The target is the type VI secretion system secreted protein Hcp from Vannielia litorea.

Target sequence: MSSGMYMKIEGPNVDGQSKAEGYENWINIESFSLGATQPGRYTTGKEGATKGICTPHDVMVTKETDSSTHMLWNRCFGGEHFKTVKIEVVASVKNKLEPYFRVTLTDAIVSSISGGGAGGGENNMMETLSWNYADILVEYAPKDNTGAMQAFKPAGYNVQTGKHY

Starting minibinder sequence: SPKIEALEEMLEIVEEIPELEQYRKEVEELLEFLRKGEEGIDEGGVKLQIMMLFANLQQFISPEIFDKLGEKVSKAMN

Co-folded model of the target and the binder:
């Protein structure tokens, strides 16, 4: 079972309210979803469509309203980029939080944000935002026979070059 | 094929968990695509799509199911 999901935003920094050891000031998130589609199939007629090229979609994140909220709304209105956005899914290993799933977005903008405003002051209000980005890297650390996490395996895509890595 | 094996296991999982129905079509379409065996497939794109599906499923499945699926996903990344 995961012990939590955390998001870190840099360039400029946007602090959340996490107090978890190793994730201090990260943003607590409730969920995220990634999306990608293969190109549509050929239309009728001759061959010619590029096939097998995966096109990633914006990343969706759901979180409680917190200290990051006002900056995320301001940047969405302004259309300004963040250098990196990291999402890490962690497990408790020997009383320490260790990531086993990581997502890194490069040159990211908040493409949408919706949800509860800050007017009520309730920390349990929820908001949903989407990230558009120039590059996405997804990493997973598999476990070996003993349950130990191994090196991360990567899968990435650069939107500007159109290349997977 | 490791990619097909990973997707076959994903399909079994999404069929049994109602919250994952939204991913069934994507899994089925990717599986159908790979089974055609066409040349020139963007292997990196398929790897990314498998990894994204795996990440999305993570919050809905038990650690035991996640680790078992992860073994197949890991082989699909080689």
């Amino acid at each position: 079972m995961s012990s939590g999901m955390y998001m870190k935003i840099e360039g400029p920094n946007v602090d959340g309210q996490s107090k978890a050891e190793g994730y201090e000031n990260w943003i607590n998130i409730e969920s995220f979803s990634l999306g990608a589609t293969q190109p549509g199939r050929y239309t009728t007629g001759k061959e010619g469509a590029t096939k097998g090229i995966c096109t990633p979609h914006d990343v969706m994140v759901t979180k409680e309203t917190d200290s990051s909220t006002h900056m995320l709304w301001n940047r969405c209105f302004g259309g300004e980029h963040f250098k990196t956005v990291k999402i890490e899914v962690v497990a408790s290993v020997k009383n320490k939080l260790e990531p086993y799933f990581r997502v890194t977005l490069t040159d990211a903008i908040v493409s949408s944000i919706s949800g509860g405003g800050a007017g009520g002051g309730e920390n349990n209000m929820m908001e949903t935002l989407s990230w558009n980005y120039a590059d996405i890297l997804v990493e997973y650390a598999p476990k070996d026979n003993t349950g130990a996490m191994q090196a991360f395996k990567p899968a990435g895509y650069n939107v500007q070059t159109g290349k997977h890595y | 094929s490791p990619k097909i094996e990973a997707l076959e296991e994903m399909l079994e999982i999404v069929e049994e968990i109602p919250e994952l129905e939204q991913y069934r079509k994507e899994v089925e379409e990717l599986l159908e695509f790979l089974r055609k065996g066409e040349e020139g497939i963007d292997e990196g794109g398929v790897k990314l799509q498998i990894m994204m599906l795996f990440a999305n499923l993570q919050q809905f499945i038990s650690p035991e199911i996640f680790d078992k699926l992860g073994e197949k996903v890991s082989k699909a990344m080689n």

All structures and binding effects described here are computed, and none is measured.

The first mutant changes the binder's F to Y at position 54 in helix 3 and F to R at position 66 in helix 4. F54 rests against target F101 and Y140, and F66 against target Y100 and Y140. Computed binding goes down sharply from the starting design, which remains the incumbent. No reliable pose emerges. Both changes bring polar groups to an aromatic patch, a plausible cost that cannot be assigned to either alone.

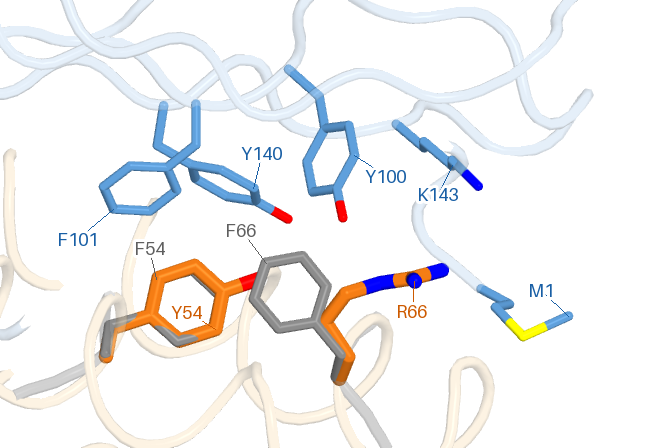
F54Y and F66R are laid onto the incumbent's pose near target Y100, F101 and Y140, with old side chains in gray, new ones in orange and target residues in blue. The close-ups each come from a single predicted structure, whose polar contacts are dashed; only those that persist from model to model count as bonds in the text.

The next mutant changes M to F at position 52 and A to M at position 55, both in helix 3. M52 contacts target L34, G35, A36 and I136, while A55 meets target F32, L34 and F101. Computed binding holds about level, and the incumbent stays. F52 additionally reaches target P56 and V138, and M55 trades F32 for V138. Elsewhere, binder M51 loses target A155, and the salt bridge from binder D67 to target K143 disappears. The surface seems to accept larger nonpolar groups, with gains and losses cancelling.

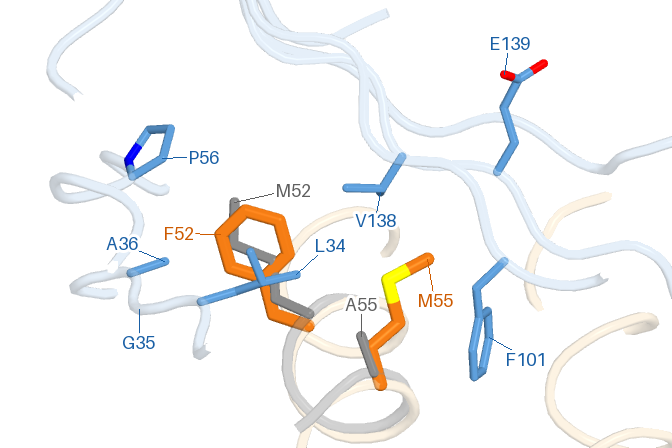
M52F and A55M are shown with target L34, G35, A36, P56, F101 and V138.

In helix 3, G changes to A at position 44, where the glycine only grazes target H164. This is predicted to strengthen binding, and the mutant becomes the incumbent. A44 sits against target H164 and Y165, and binder F33 and V46 gain contact with target I53. The methyl group probably fills a small space beside the rings, and alanine also favors a helix more than glycine does.

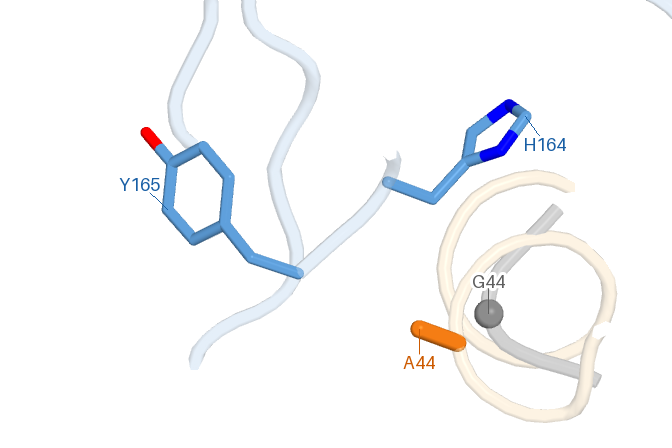
G44A is shown with target H164 and Y165.

Helix 4 then takes two changes, D to F at position 67 and M to W at position 77. D67 forms a salt bridge with target K143, and M77 lies along target K153. The pair is predicted to weaken binding greatly and is dropped. The complex cannot be placed with confidence. Losing the charge pair or crowding the lysines with large rings could each be responsible.

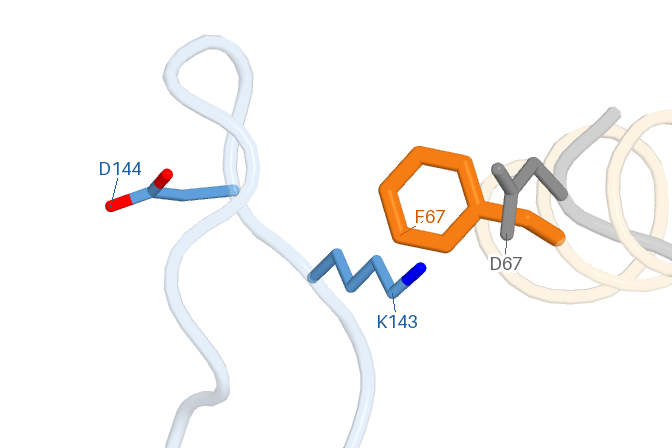
D67F is laid onto the incumbent's pose beside target K143 and D144.

Changing F to M at position 33 alters a helix 2 residue that covers target K51, G52 and I53. Computed binding goes down steeply, so the phenylalanine stays. The mutant has no dependable pose. A flat, rigid ring may support this stretch of the target, or the binder's own fold, better than a flexible chain can.

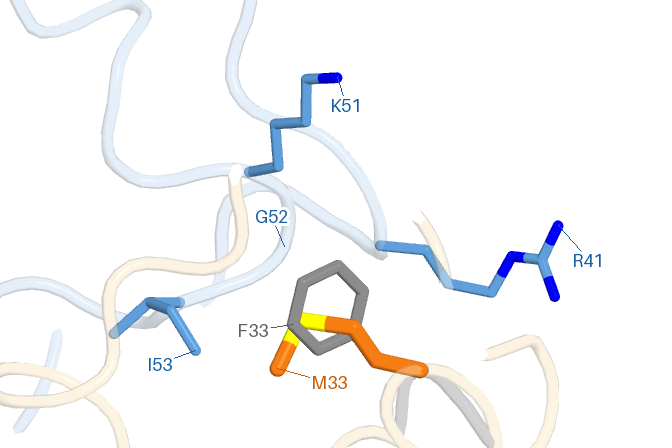
F33M is laid onto the incumbent's pose near target K51, G52 and I53.

Another mutant changes G to R at position 45, a helix 3 site in faint contact with target I53 and H164. A large drop in computed binding follows, and the change is discarded. No convincing complex is found. Arginine is probably too long for the gap where the helix approaches the target.

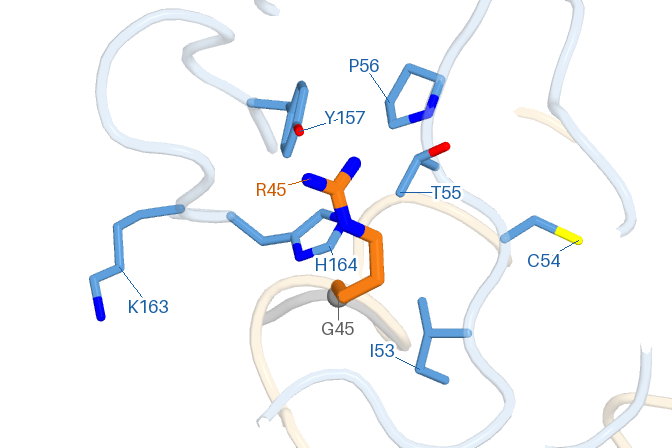
G45R is laid onto the incumbent's pose among target I53, C54, P56 and H164.

Next, Q changes to E at position 49 in helix 3, and I to L at position 61 in a loop. Q49 touches target C54 and hydrogen bonds to its backbone, whereas I61 has no lasting target contact. Together they are predicted to weaken binding severely, and neither is kept. The pose is unresolved. Glutamate adds a charge and cannot donate a hydrogen bond as glutamine can, though the loop change may also contribute.

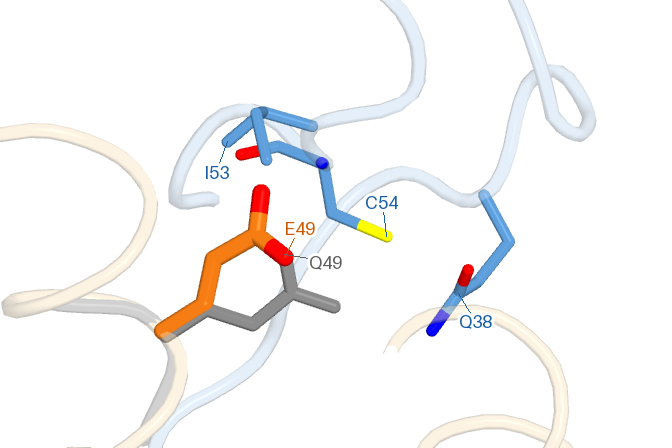
Q49E is laid onto the incumbent's pose near target Q38, I53 and C54.

A single change of F to M at position 66 replaces the helix 4 ring lying against target Y100 and Y140. Computed binding goes far down, and the incumbent stands. Again there is no trustworthy pose. Since nonpolar methionine fares poorly, as did the mutant carrying arginine here, the two tyrosines likely favor an aromatic partner.

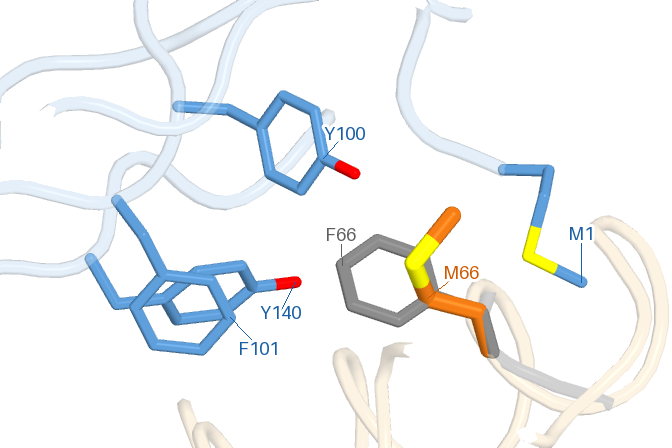
F66M is laid onto the incumbent's pose beside target Y100, F101 and Y140.

The following mutant changes E to D at position 29 in helix 2 and Q to I at position 58 in helix 3. E29 brushes target Q38, and Q58 hydrogen bonds to target Y100. Computed binding goes up, and both changes join A44 in the incumbent. D29 makes no persistent contact, while I58 settles against target F101. Binder Q59 now reaches target M5, and target Y140 gains contact with binder V73 and a hydrogen bond to the backbone of binder G70. Nonpolar packing at position 58 is a plausible cause, but neither change is tested alone.

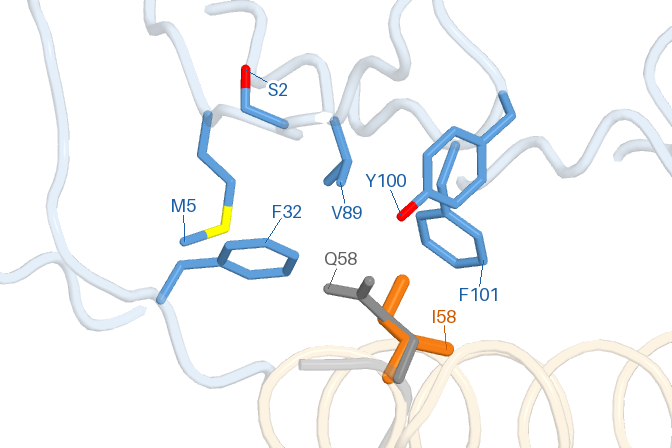
Q58I is shown with target M5, F32, V89, Y100 and F101.

Within helix 3, M changes to V at position 52 and N to F at position 56. M52 spans target L34, G35 and P56, and N56 hydrogen bonds to the backbone of target L34. The combination is predicted to weaken binding substantially and is set aside. V52 retains only L34, and F56 touches target S33 without making the hydrogen bond. Shorter reach and a lost polar anchor may both matter.

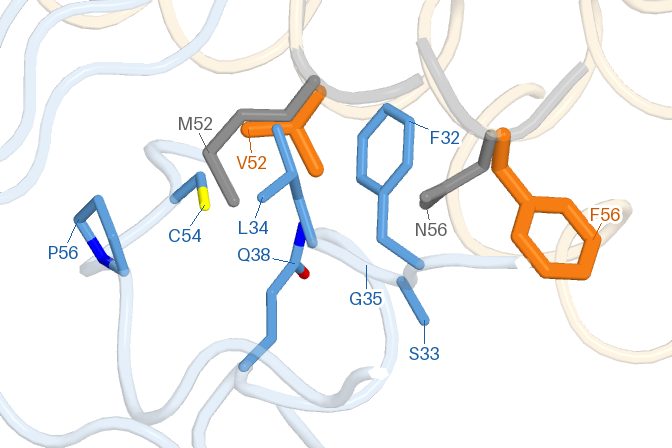
M52V and N56F are shown with target S33, L34, G35 and P56.

Changing Q to M at position 49 replaces the helix 3 amide that now rests against target C54. Computed binding goes down, and glutamine is retained. M49 keeps C54 and adds target Q38 and P39, so the contacts do not explain the loss. Taken with the earlier glutamate mutant, this suggests a preference for a neutral polar group.

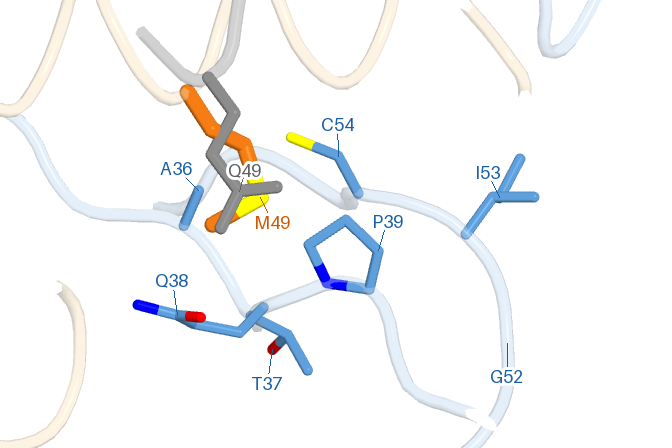
Q49M is shown with target Q38, P39 and C54.

The next change is L to A at position 48, where the helix 3 leucine nestles among target P56, V138, A155, G156, Y157 and H164. It is predicted to weaken binding markedly and is not carried forward. A48 reaches only target Y157 and V159, the binder shifts, and binder D42 and A44 lose their hold on target H164. Leucine appears to fill a hydrophobic hollow that positions the whole helix.

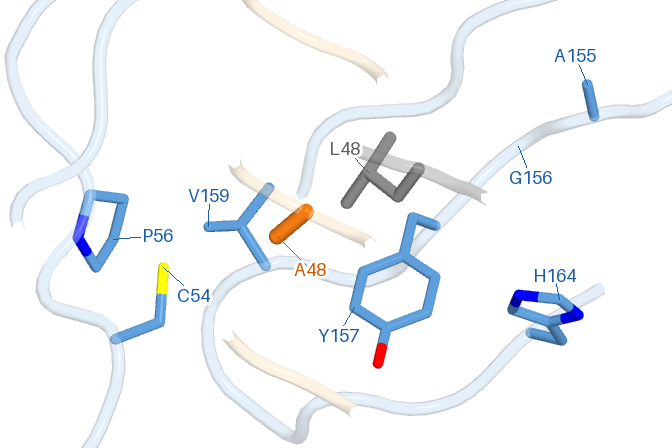
L48A is shown with target P56, A155, G156, Y157, V159 and H164.

In helix 2, Q changes to K at position 22, a site with no regular target contact. Computed binding is essentially unchanged, as is the incumbent. K22 also stays clear of the target, which probably explains why the added charge matters little.

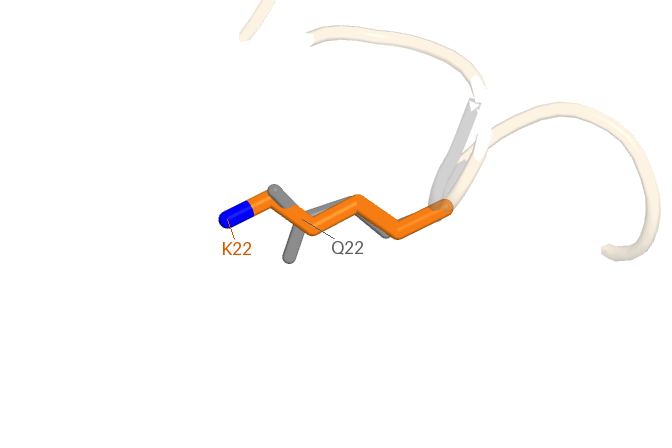
Q22K is shown with no target residue close enough to draw.

Changing D to S at position 42 shortens a loop residue that touches target I53 and H164 and hydrogen bonds to the latter. Computed binding goes down, so aspartate stays. S42 keeps the hydrogen bond but not the packing. The pose moves, separating binder A44 from target Y165 and binder L48 from target V138. Aspartate's size or charge may help seat this end of the interface.

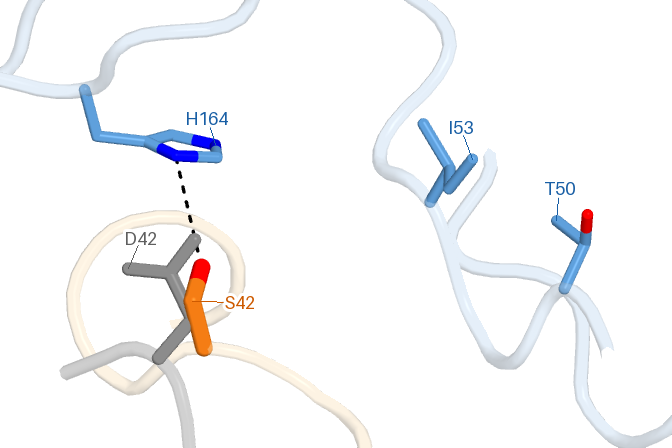
D42S is shown with target T50, I53 and H164.

Another mutant changes K to M at position 25 in helix 2 and E to H at position 38 in a loop. Neither original residue contacts the target consistently. The pair is predicted to weaken binding considerably and is rejected. M25 remains out of contact, and H38 skims target A49. The binder shifts, and its G70 and V73 part from target Y140. The effect is probably indirect, perhaps through the binder's shape or surface charge.

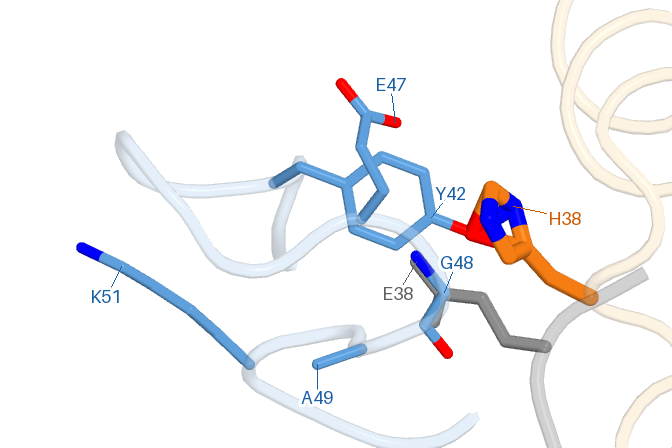
E38H is shown with target Y42, E47, G48, A49 and K51.

In helix 3, A changes to G at position 55, removing a methyl group that meets target F32, L34 and F101. This is predicted to strengthen binding, and the mutant takes over as incumbent. G55 has only slight contact with F32 and F101, but binder N56 now lies against target L34 and binder I58 reaches target V89. Glycine may let its neighbors settle closer. Simple crowding is an incomplete explanation, since methionine was tolerated here alongside F52.

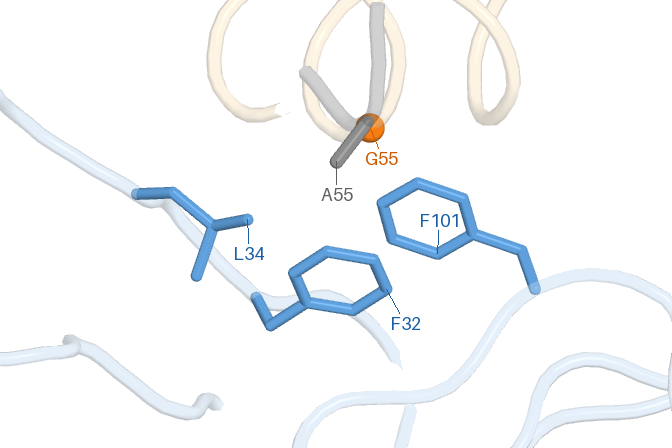
A55G is shown with target F32, L34 and F101.

Helix 3 next takes F to G at position 54 and I to V at position 58. F54 contacts target F101 and Y140, and I58 contacts target V89 and F101. Computed binding goes down heavily, and both changes are dropped. G54 has no stable contact, V58 touches target Y100 instead, and binder V73 loses target Y140. Removing the ring likely leaves a cavity, although the shorter valine may share responsibility.

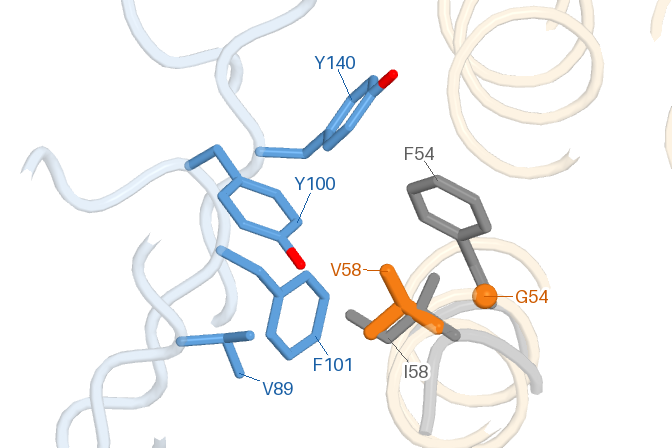
F54G and I58V are shown with target V89, Y100, F101 and Y140.

Changing E to F at position 38 alters a loop residue without sustained target contact. This is predicted to weaken binding strongly, and the incumbent holds. No credible pose results, and the original contacts offer no explanation. Both mutants that replace this glutamate with a ring fare poorly, so its charge or its effect on the loop may matter.

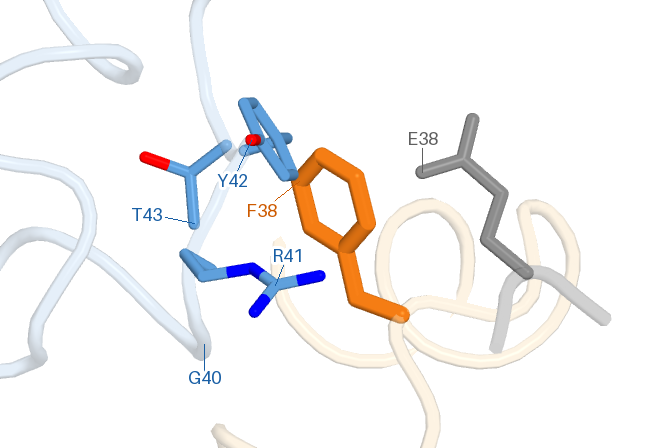
E38F is laid onto the incumbent's pose near target G40, R41, Y42 and T43.

The best design overall carries E29D, G44A, A55G and Q58I. Its computed binding is far above that of the start, and its interface is predicted with confidence.

Final sequence: SPKIEALEEMLEIVEEIPELEQYRKEVEDLLEFLRKGEEGIDEAGVKLQIMMLFGNLIQFISPEIFDKLGEKVSKAMN

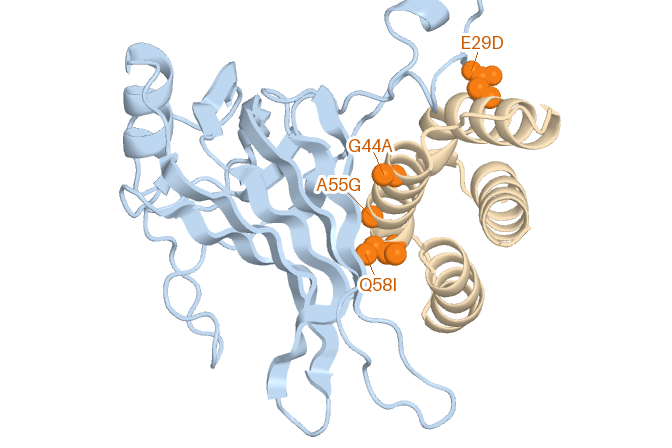
The whole final complex is shown with the target in pale blue, the binder in pale orange and the side chains that differ from the start as orange spheres.

The predictions favor a largely hydrophobic helix 3 laid across the target's strands and adjoining loops. Binder L48 fills the hollow by target V138, A155, Y157 and H164, with binder M51 beside it and a long nonpolar residue at binder position 52 over target L34, G35 and P56. Target Y100, F101 and Y140 suit phenylalanines at binder positions 54 and 66, with binder I58 extending to target V89. Small residues are favored at binder positions 44 (alanine), 45 and 55 (glycine).

Around this core, the predictions favor keeping binder D42 at target H164, binder Q49 at target C54, and the hydrogen bond from binder N56 to the backbone of target L34. They argue against shrinking binder L48, replacing the rings of binder F33 or F66, adding bulk at binder position 45, or exchanging binder E38 for a ring, even though it lacks a consistent target contact.